# A helical minibinder against a nucleotidyltransferase domain protein

The binder covered a mostly helical surface, a mix of hydrophobic, polar and charged side chains, in the C-terminal part of a polymerase beta nucleotidyltransferase domain-containing protein from Alteromonadales. All structures and outcomes here were computed, and none was measured in an experiment.

Target sequence: MAVRSQEKLINDIRSLVLEQCQGIKLIYLFGSQANEQSNSQSDIDIAILGASKFDPVARWQWQNELAIALKNDVDLVDLLSASTVMQNQVIHHGMCIYDAANYVAVFEMQVMSMYQHLNVERADILKQHMSLTNE

Starting binder: MKEEVKELFERLKEFYPEFMEFAERKGAPEETLEFYRFMFEHIERLFKRVLELNEENIMRMFMNLVRSFMEQLERTIEALQ

The binder had 81 residues and faced the target mainly with helices 2 and 3. Below, positions up to 81 are the binder's and higher numbers are the target's. Each variant was made from the best design so far and compared with it.

(1) With R49K in helix 2 and T76N in helix 3, computed binding stayed about level. R49 had only grazed V104, and lysine grazed both V104 and A105. Asparagine kept threonine's faint contact with A123 but lost L126. These conservative swaps altered only marginal contacts at their own sites, and neither was kept.

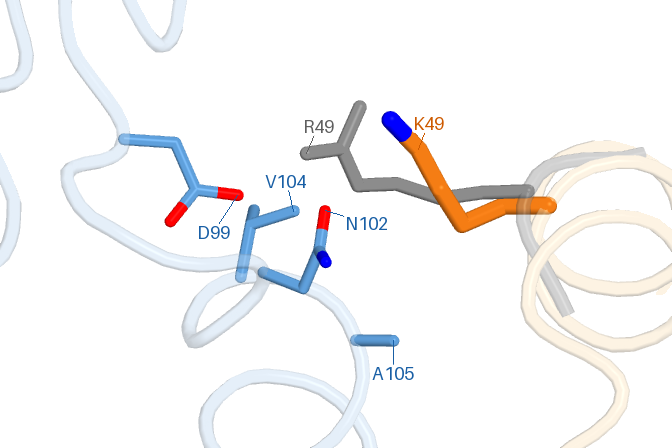
R49K near target V104 and A105, with the old side chain gray, the new one orange and target residues blue. Only one of the repeated predictions is pictured each time, with dashes for its possible hydrogen bonds; the discussion ignores those that don't recur across predictions.

(2) I58L and R75G, both in helix 3, made the modelled interaction weaker. I58 had rested on V106, whereas leucine, branching farther from the backbone, met M109 instead. Glycine removed R75's salt bridge to D124 and also tends to destabilize helices. Either swap could have been responsible, and both were dropped.

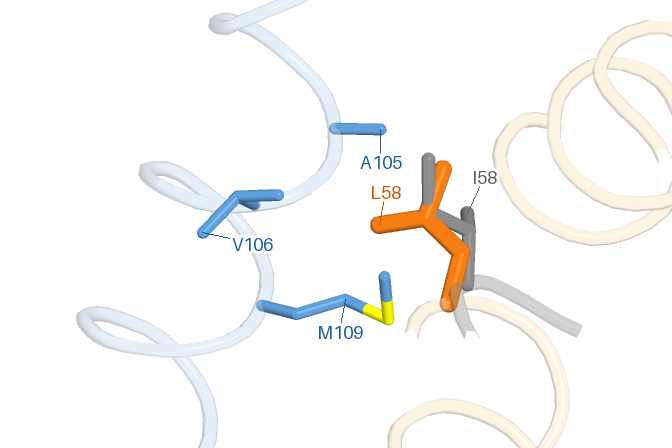
I58L beside target A105, V106 and M109.

(3) This variant combined G27M in the loop before helix 2, F38T in helix 2 and F69N in helix 3. Computed binding went down. M27 gained a backbone hydrogen bond with H129, T38 still lay against H92, and position 69 still only brushed Q116. Elsewhere, S68 and Q72 each lost a hydrogen bond with Q116, which may have outweighed new packing around L126 and M130. The starting design stayed in place.

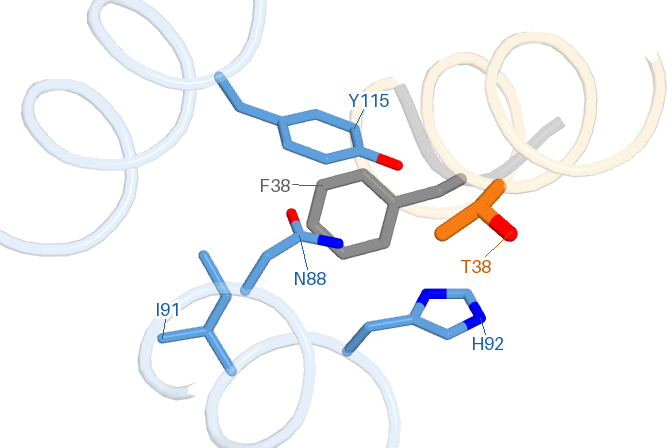
F38T with target N88, I91, H92 and Y115.

(4) Under F35L, F38Y and H42N, all in helix 2, the modelled interaction weakened. F35 had spread across Y115, Q116, N119 and R122, but leucine reached only Y115 and N119. Y38 added a hydrogen bond to N88, while N42 formed one to H92 and lost histidine's contact with I91. Removing the broad ring at 35 may have cost more than these bonds returned. The variant was set aside.

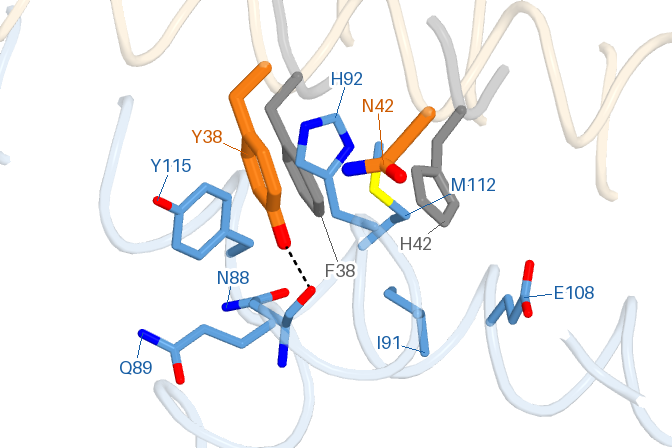
H42N and F38Y among target N88, I91, H92, M112 and Y115.

(5) Pairing L46F in helix 2 with I58L lowered computed binding. L46 had sat on A105 and M109; the larger ring lay on E108, M109 and M112. L58 again left V106, this time for A105 and M109. Both variants containing I58L fell back, casting suspicion on it, though it was never tried alone. Neither swap was retained.

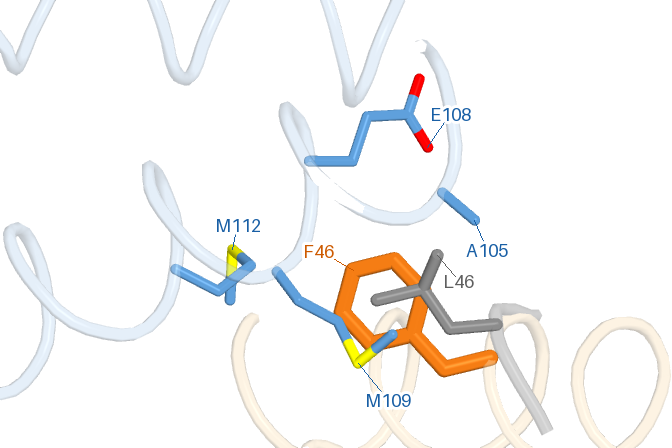
L46F against target A105, E108, M109 and M112.

(6) With E10R in helix 1 and F38Q in helix 2, the modelled interaction got stronger. Position 10 had no lasting target contact before or after. Q38 preserved phenylalanine's packing on H92 and added hydrogen bonds to N88 and H93. An amide can both donate and accept hydrogen bonds, so glutamine plausibly suited this polar patch, although an indirect effect of E10R could not be excluded. Both swaps were carried forward.

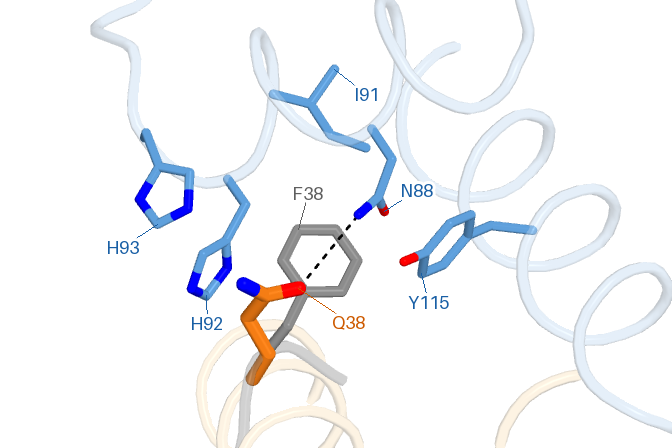
F38Q next to target N88, H92 and H93.

(7) E31S and H42K in helix 2, together with F69Y, left computed binding essentially unchanged. Serine gave up E31's salt bridge to R122. K42 turned histidine's hydrogen bond with E108 into a salt bridge and bonded to the backbone of I91, while Y69 remained barely in reach of Q116. Gains and losses may have cancelled, and the best design so far stood.

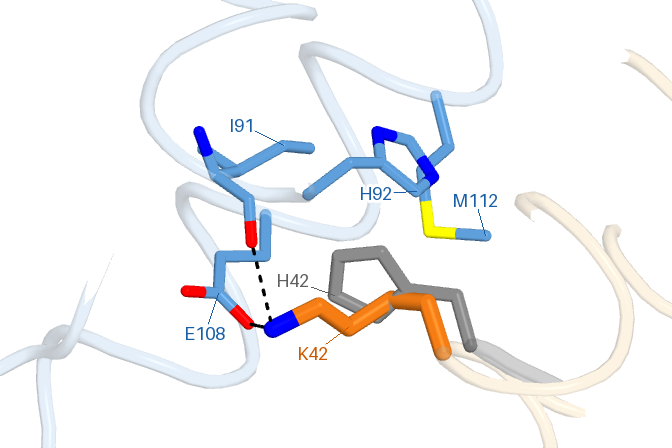
H42K with target I91, H92, E108 and M112.

(8) The modelled interaction was about as strong after K48P in helix 2 and E71Q in helix 3. Neither position held a steady target contact in either form. Proline usually strains a helix, but no penalty showed here. The pair was not adopted.

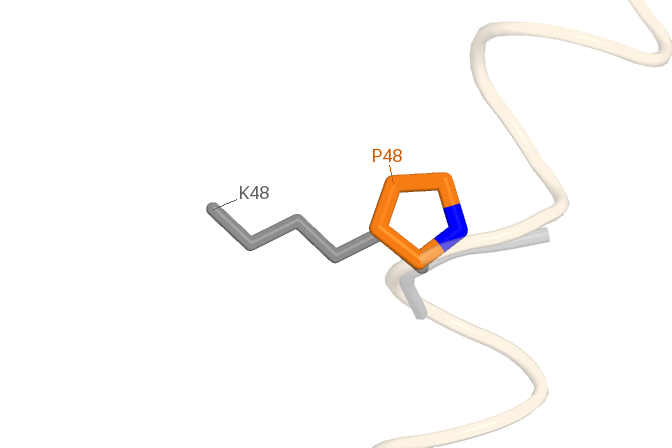
K48P, with no target residue close enough to be drawn.

(9) L46E and L53M, both in helix 2, sent computed binding sharply down. Leucine 46 had packed against A105, M109 and M112. Glutamate kept only M109 and brought a negative charge close to E108. M53 also held N102 more loosely than leucine had. Repulsion beside a hydrophobic patch was the likeliest cause, and a new salt bridge from R49 to E108 did not rescue the variant, which was discarded.

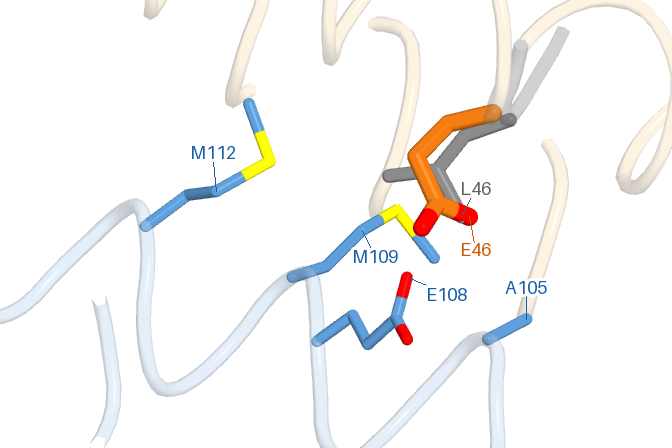
L46E near target A105, E108, M109 and M112.

(10) Next came E31K and T32N in helix 2, with F69W, and computed binding hardly moved. K31 lost the salt bridge to R122, N32 traded a slight contact with R122 for one with L126, and W69 packed more fully on Q116. Even charge reversal at 31 was tolerated in this combination, suggesting that its salt bridge mattered little. None of the swaps was kept.

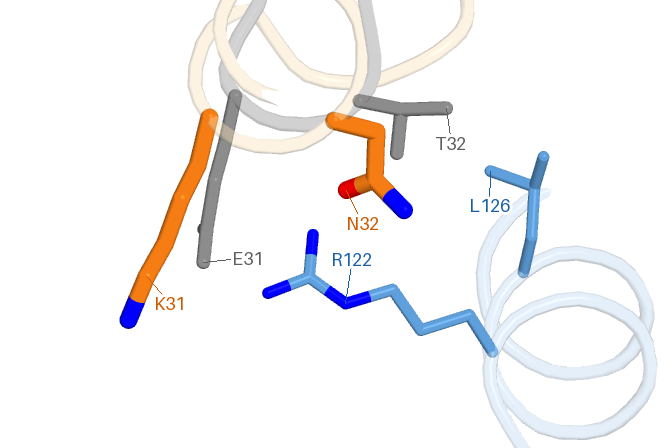
E31K and T32N beside target R122 and L126.

(11) F35Y and M39Q, a turn apart in helix 2, strengthened the modelled interaction. In the best design so far, F35 had rested on Y115 and N119, and tyrosine extended this to R122. M39 had packed on M112 and Q116; glutamine instead hydrogen-bonded to Q116. More polar side chains may have suited this polar stretch, even though S68 and Q72 each lost a bond with Q116 and E31 lost its salt bridge. Both swaps were kept, with no way to divide the credit.

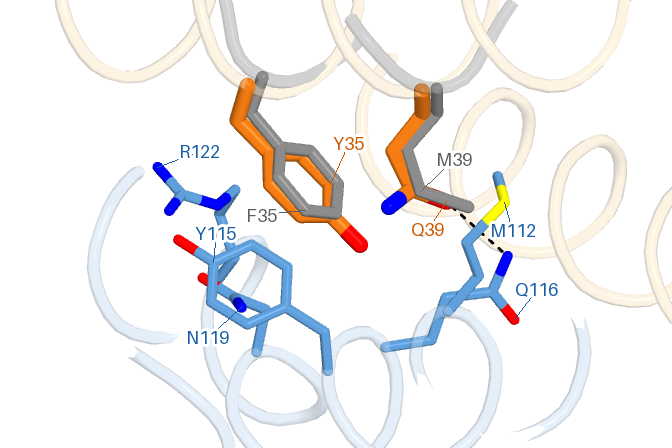
F35Y and M39Q facing target M112, Y115, Q116, N119 and R122.

(12) After R75Y and L80I, near the end of helix 3, computed binding was much the same. R75 by then only skimmed V120 and A123, whereas tyrosine packed on A123 and hydrogen-bonded to D124. I80 added L126 to leucine's contact with M130. Extra contacts at this end of the interface brought no evident benefit, and the swaps were left behind.

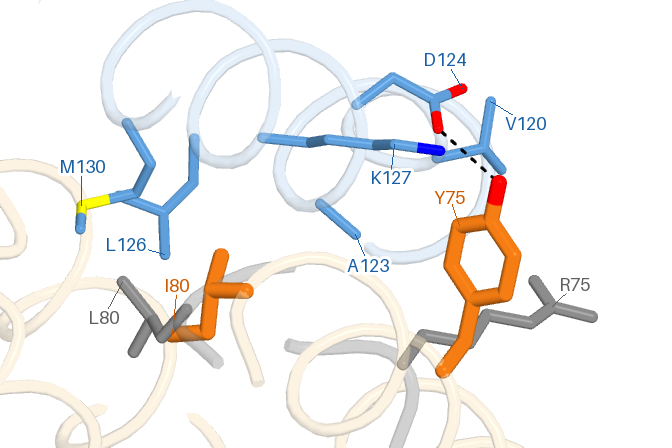
R75Y and L80I with target A123, D124, L126 and M130.

(13) Combining K26D in helix 1 with R45M and L46Q in helix 2 made no clear difference to the modelled interaction. Position 26 lost a light contact with M130, and position 45 lost those with I91 and H92. Q46 left A105 but stayed on M109 and hydrogen-bonded to E108. That a neutral amide was tolerated here supported charge as the trouble with L46E. The variant was not taken up.

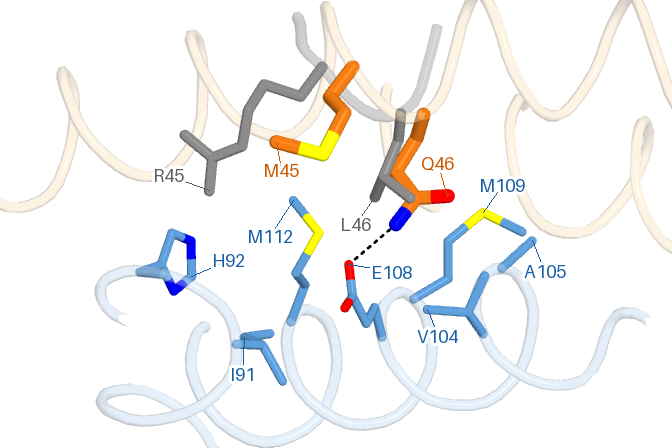
L46Q and R45M near target I91, H92, A105, E108 and M109.

(14) Computed binding held steady with F69Y and A79L in helix 3. Tyrosine, like phenylalanine, only brushed Q116. A79 had packed on A123 and K127, while the bulkier leucine met just K127, so the added size apparently found nothing useful to fill. The best design so far was unchanged.

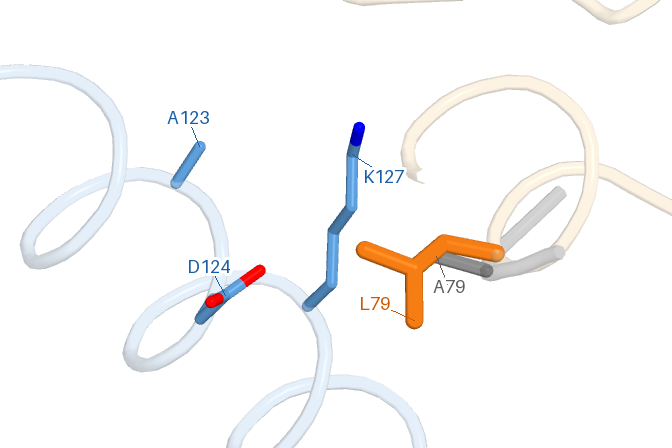
A79L beside target A123 and K127.

(15) With Y35F and, in helix 3, F62E, the modelled interaction became far weaker. F35 touched the same residues as tyrosine: Y115, N119 and R122. F62 had packed against M109, which glutamate scarcely reached. Since earlier designs had accommodated F35, the larger harm probably came from replacing a hydrophobic ring with a charge beside the methionine. Both swaps were rejected.

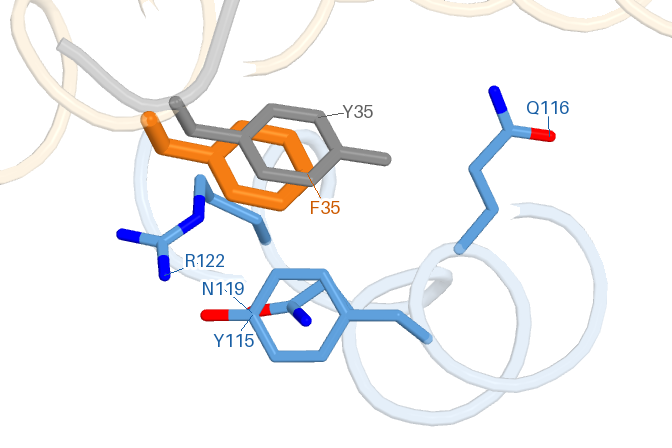
Y35F against target Y115, Q116, N119 and R122.

(16) Q39W and H42G in helix 2 produced no real shift in computed binding. Tryptophan exchanged the hydrogen bond to Q116 for packing on M112. H42 had packed on I91, H92 and M112 and bonded to E108, while glycine only grazed H92 and M112. Binder neighbours may have compensated, as I43 reached M112 and R45 formed a salt bridge with E108. The pair was not carried on.

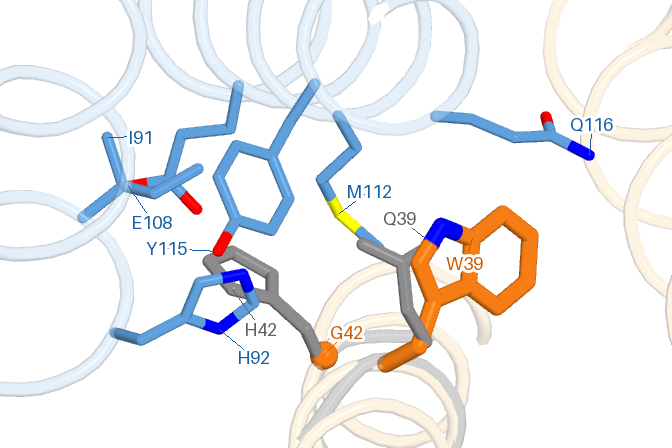
H42G and Q39W among target I91, H92, E108, M112 and Q116.

(17) E31D, H42G and K48P, all in helix 2, raised computed binding. D31 touched R122 as lightly as glutamate had, and position 48 stayed clear of the target. Glycine again shed most of histidine's contacts, and R45 again paired with E108, perhaps using the vacated space. Because H42G and K48P had each appeared in variants with no gain, the contacts did not fully explain this result. All three swaps were kept.

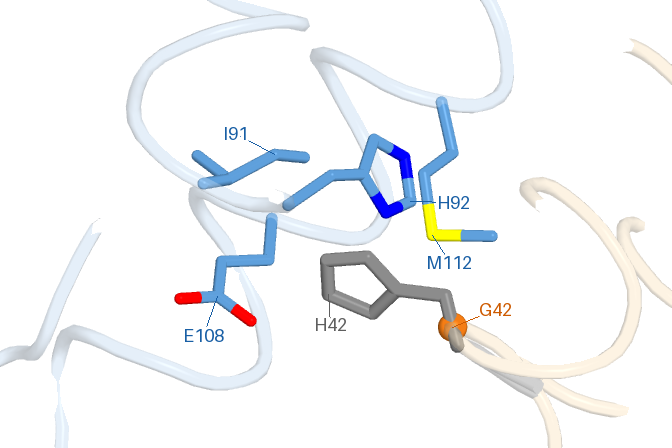
H42G with target I91, H92, E108 and M112.

That variant was the best overall, carrying E10R, E31D, F35Y, F38Q, M39Q, H42G and K48P. Its computed binding was far above that of the start, and its interface was predicted with confidence.

Final binder: MKEEVKELFRRLKEFYPEFMEFAERKGAPEDTLEYYRQQFEGIERLFPRVLELNEENIMRMFMNLVRSFMEQLERTIEALQ

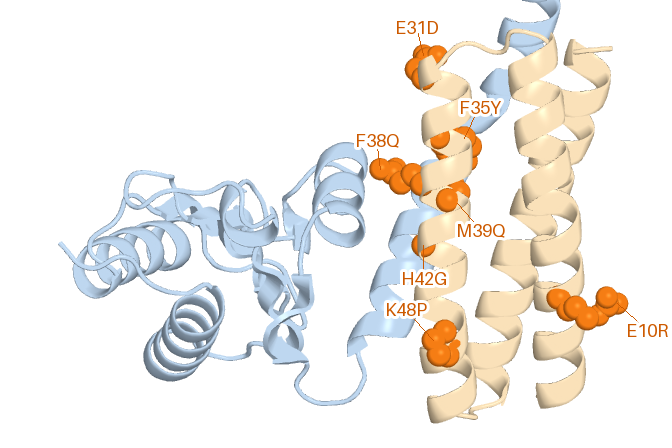
The final complex, with the target pale blue, the binder pale orange and side chains that differ from the start as orange spheres.

Taken together, the predictions favored a hydrophobic centre with polar partners around it. Binder L46, V50, I58, M61, F62 and L65 covered the patch formed by target A105, V106, M109 and M112. Nonpolar side chains appeared to suit these positions, although 46 also tolerated glutamine.

Around that centre, the predictions favored glutamine at 38 for N88, H92 and H93, and an aromatic ring at 35, best seen as tyrosine, across Y115, N119 and R122. Polar Q39, S68 and Q72 met Q116, and the positive charges of R45 and R49 paired with E108. Position 42 needed no large side chain, and extra bulk at 69, 75 or 79 brought no predicted gain. The clearest thing to avoid was negative charge at 46 or 62, with weaker warnings against leucine at 35 or 58. Because swaps always came in groups, each of these preferences remained an inference.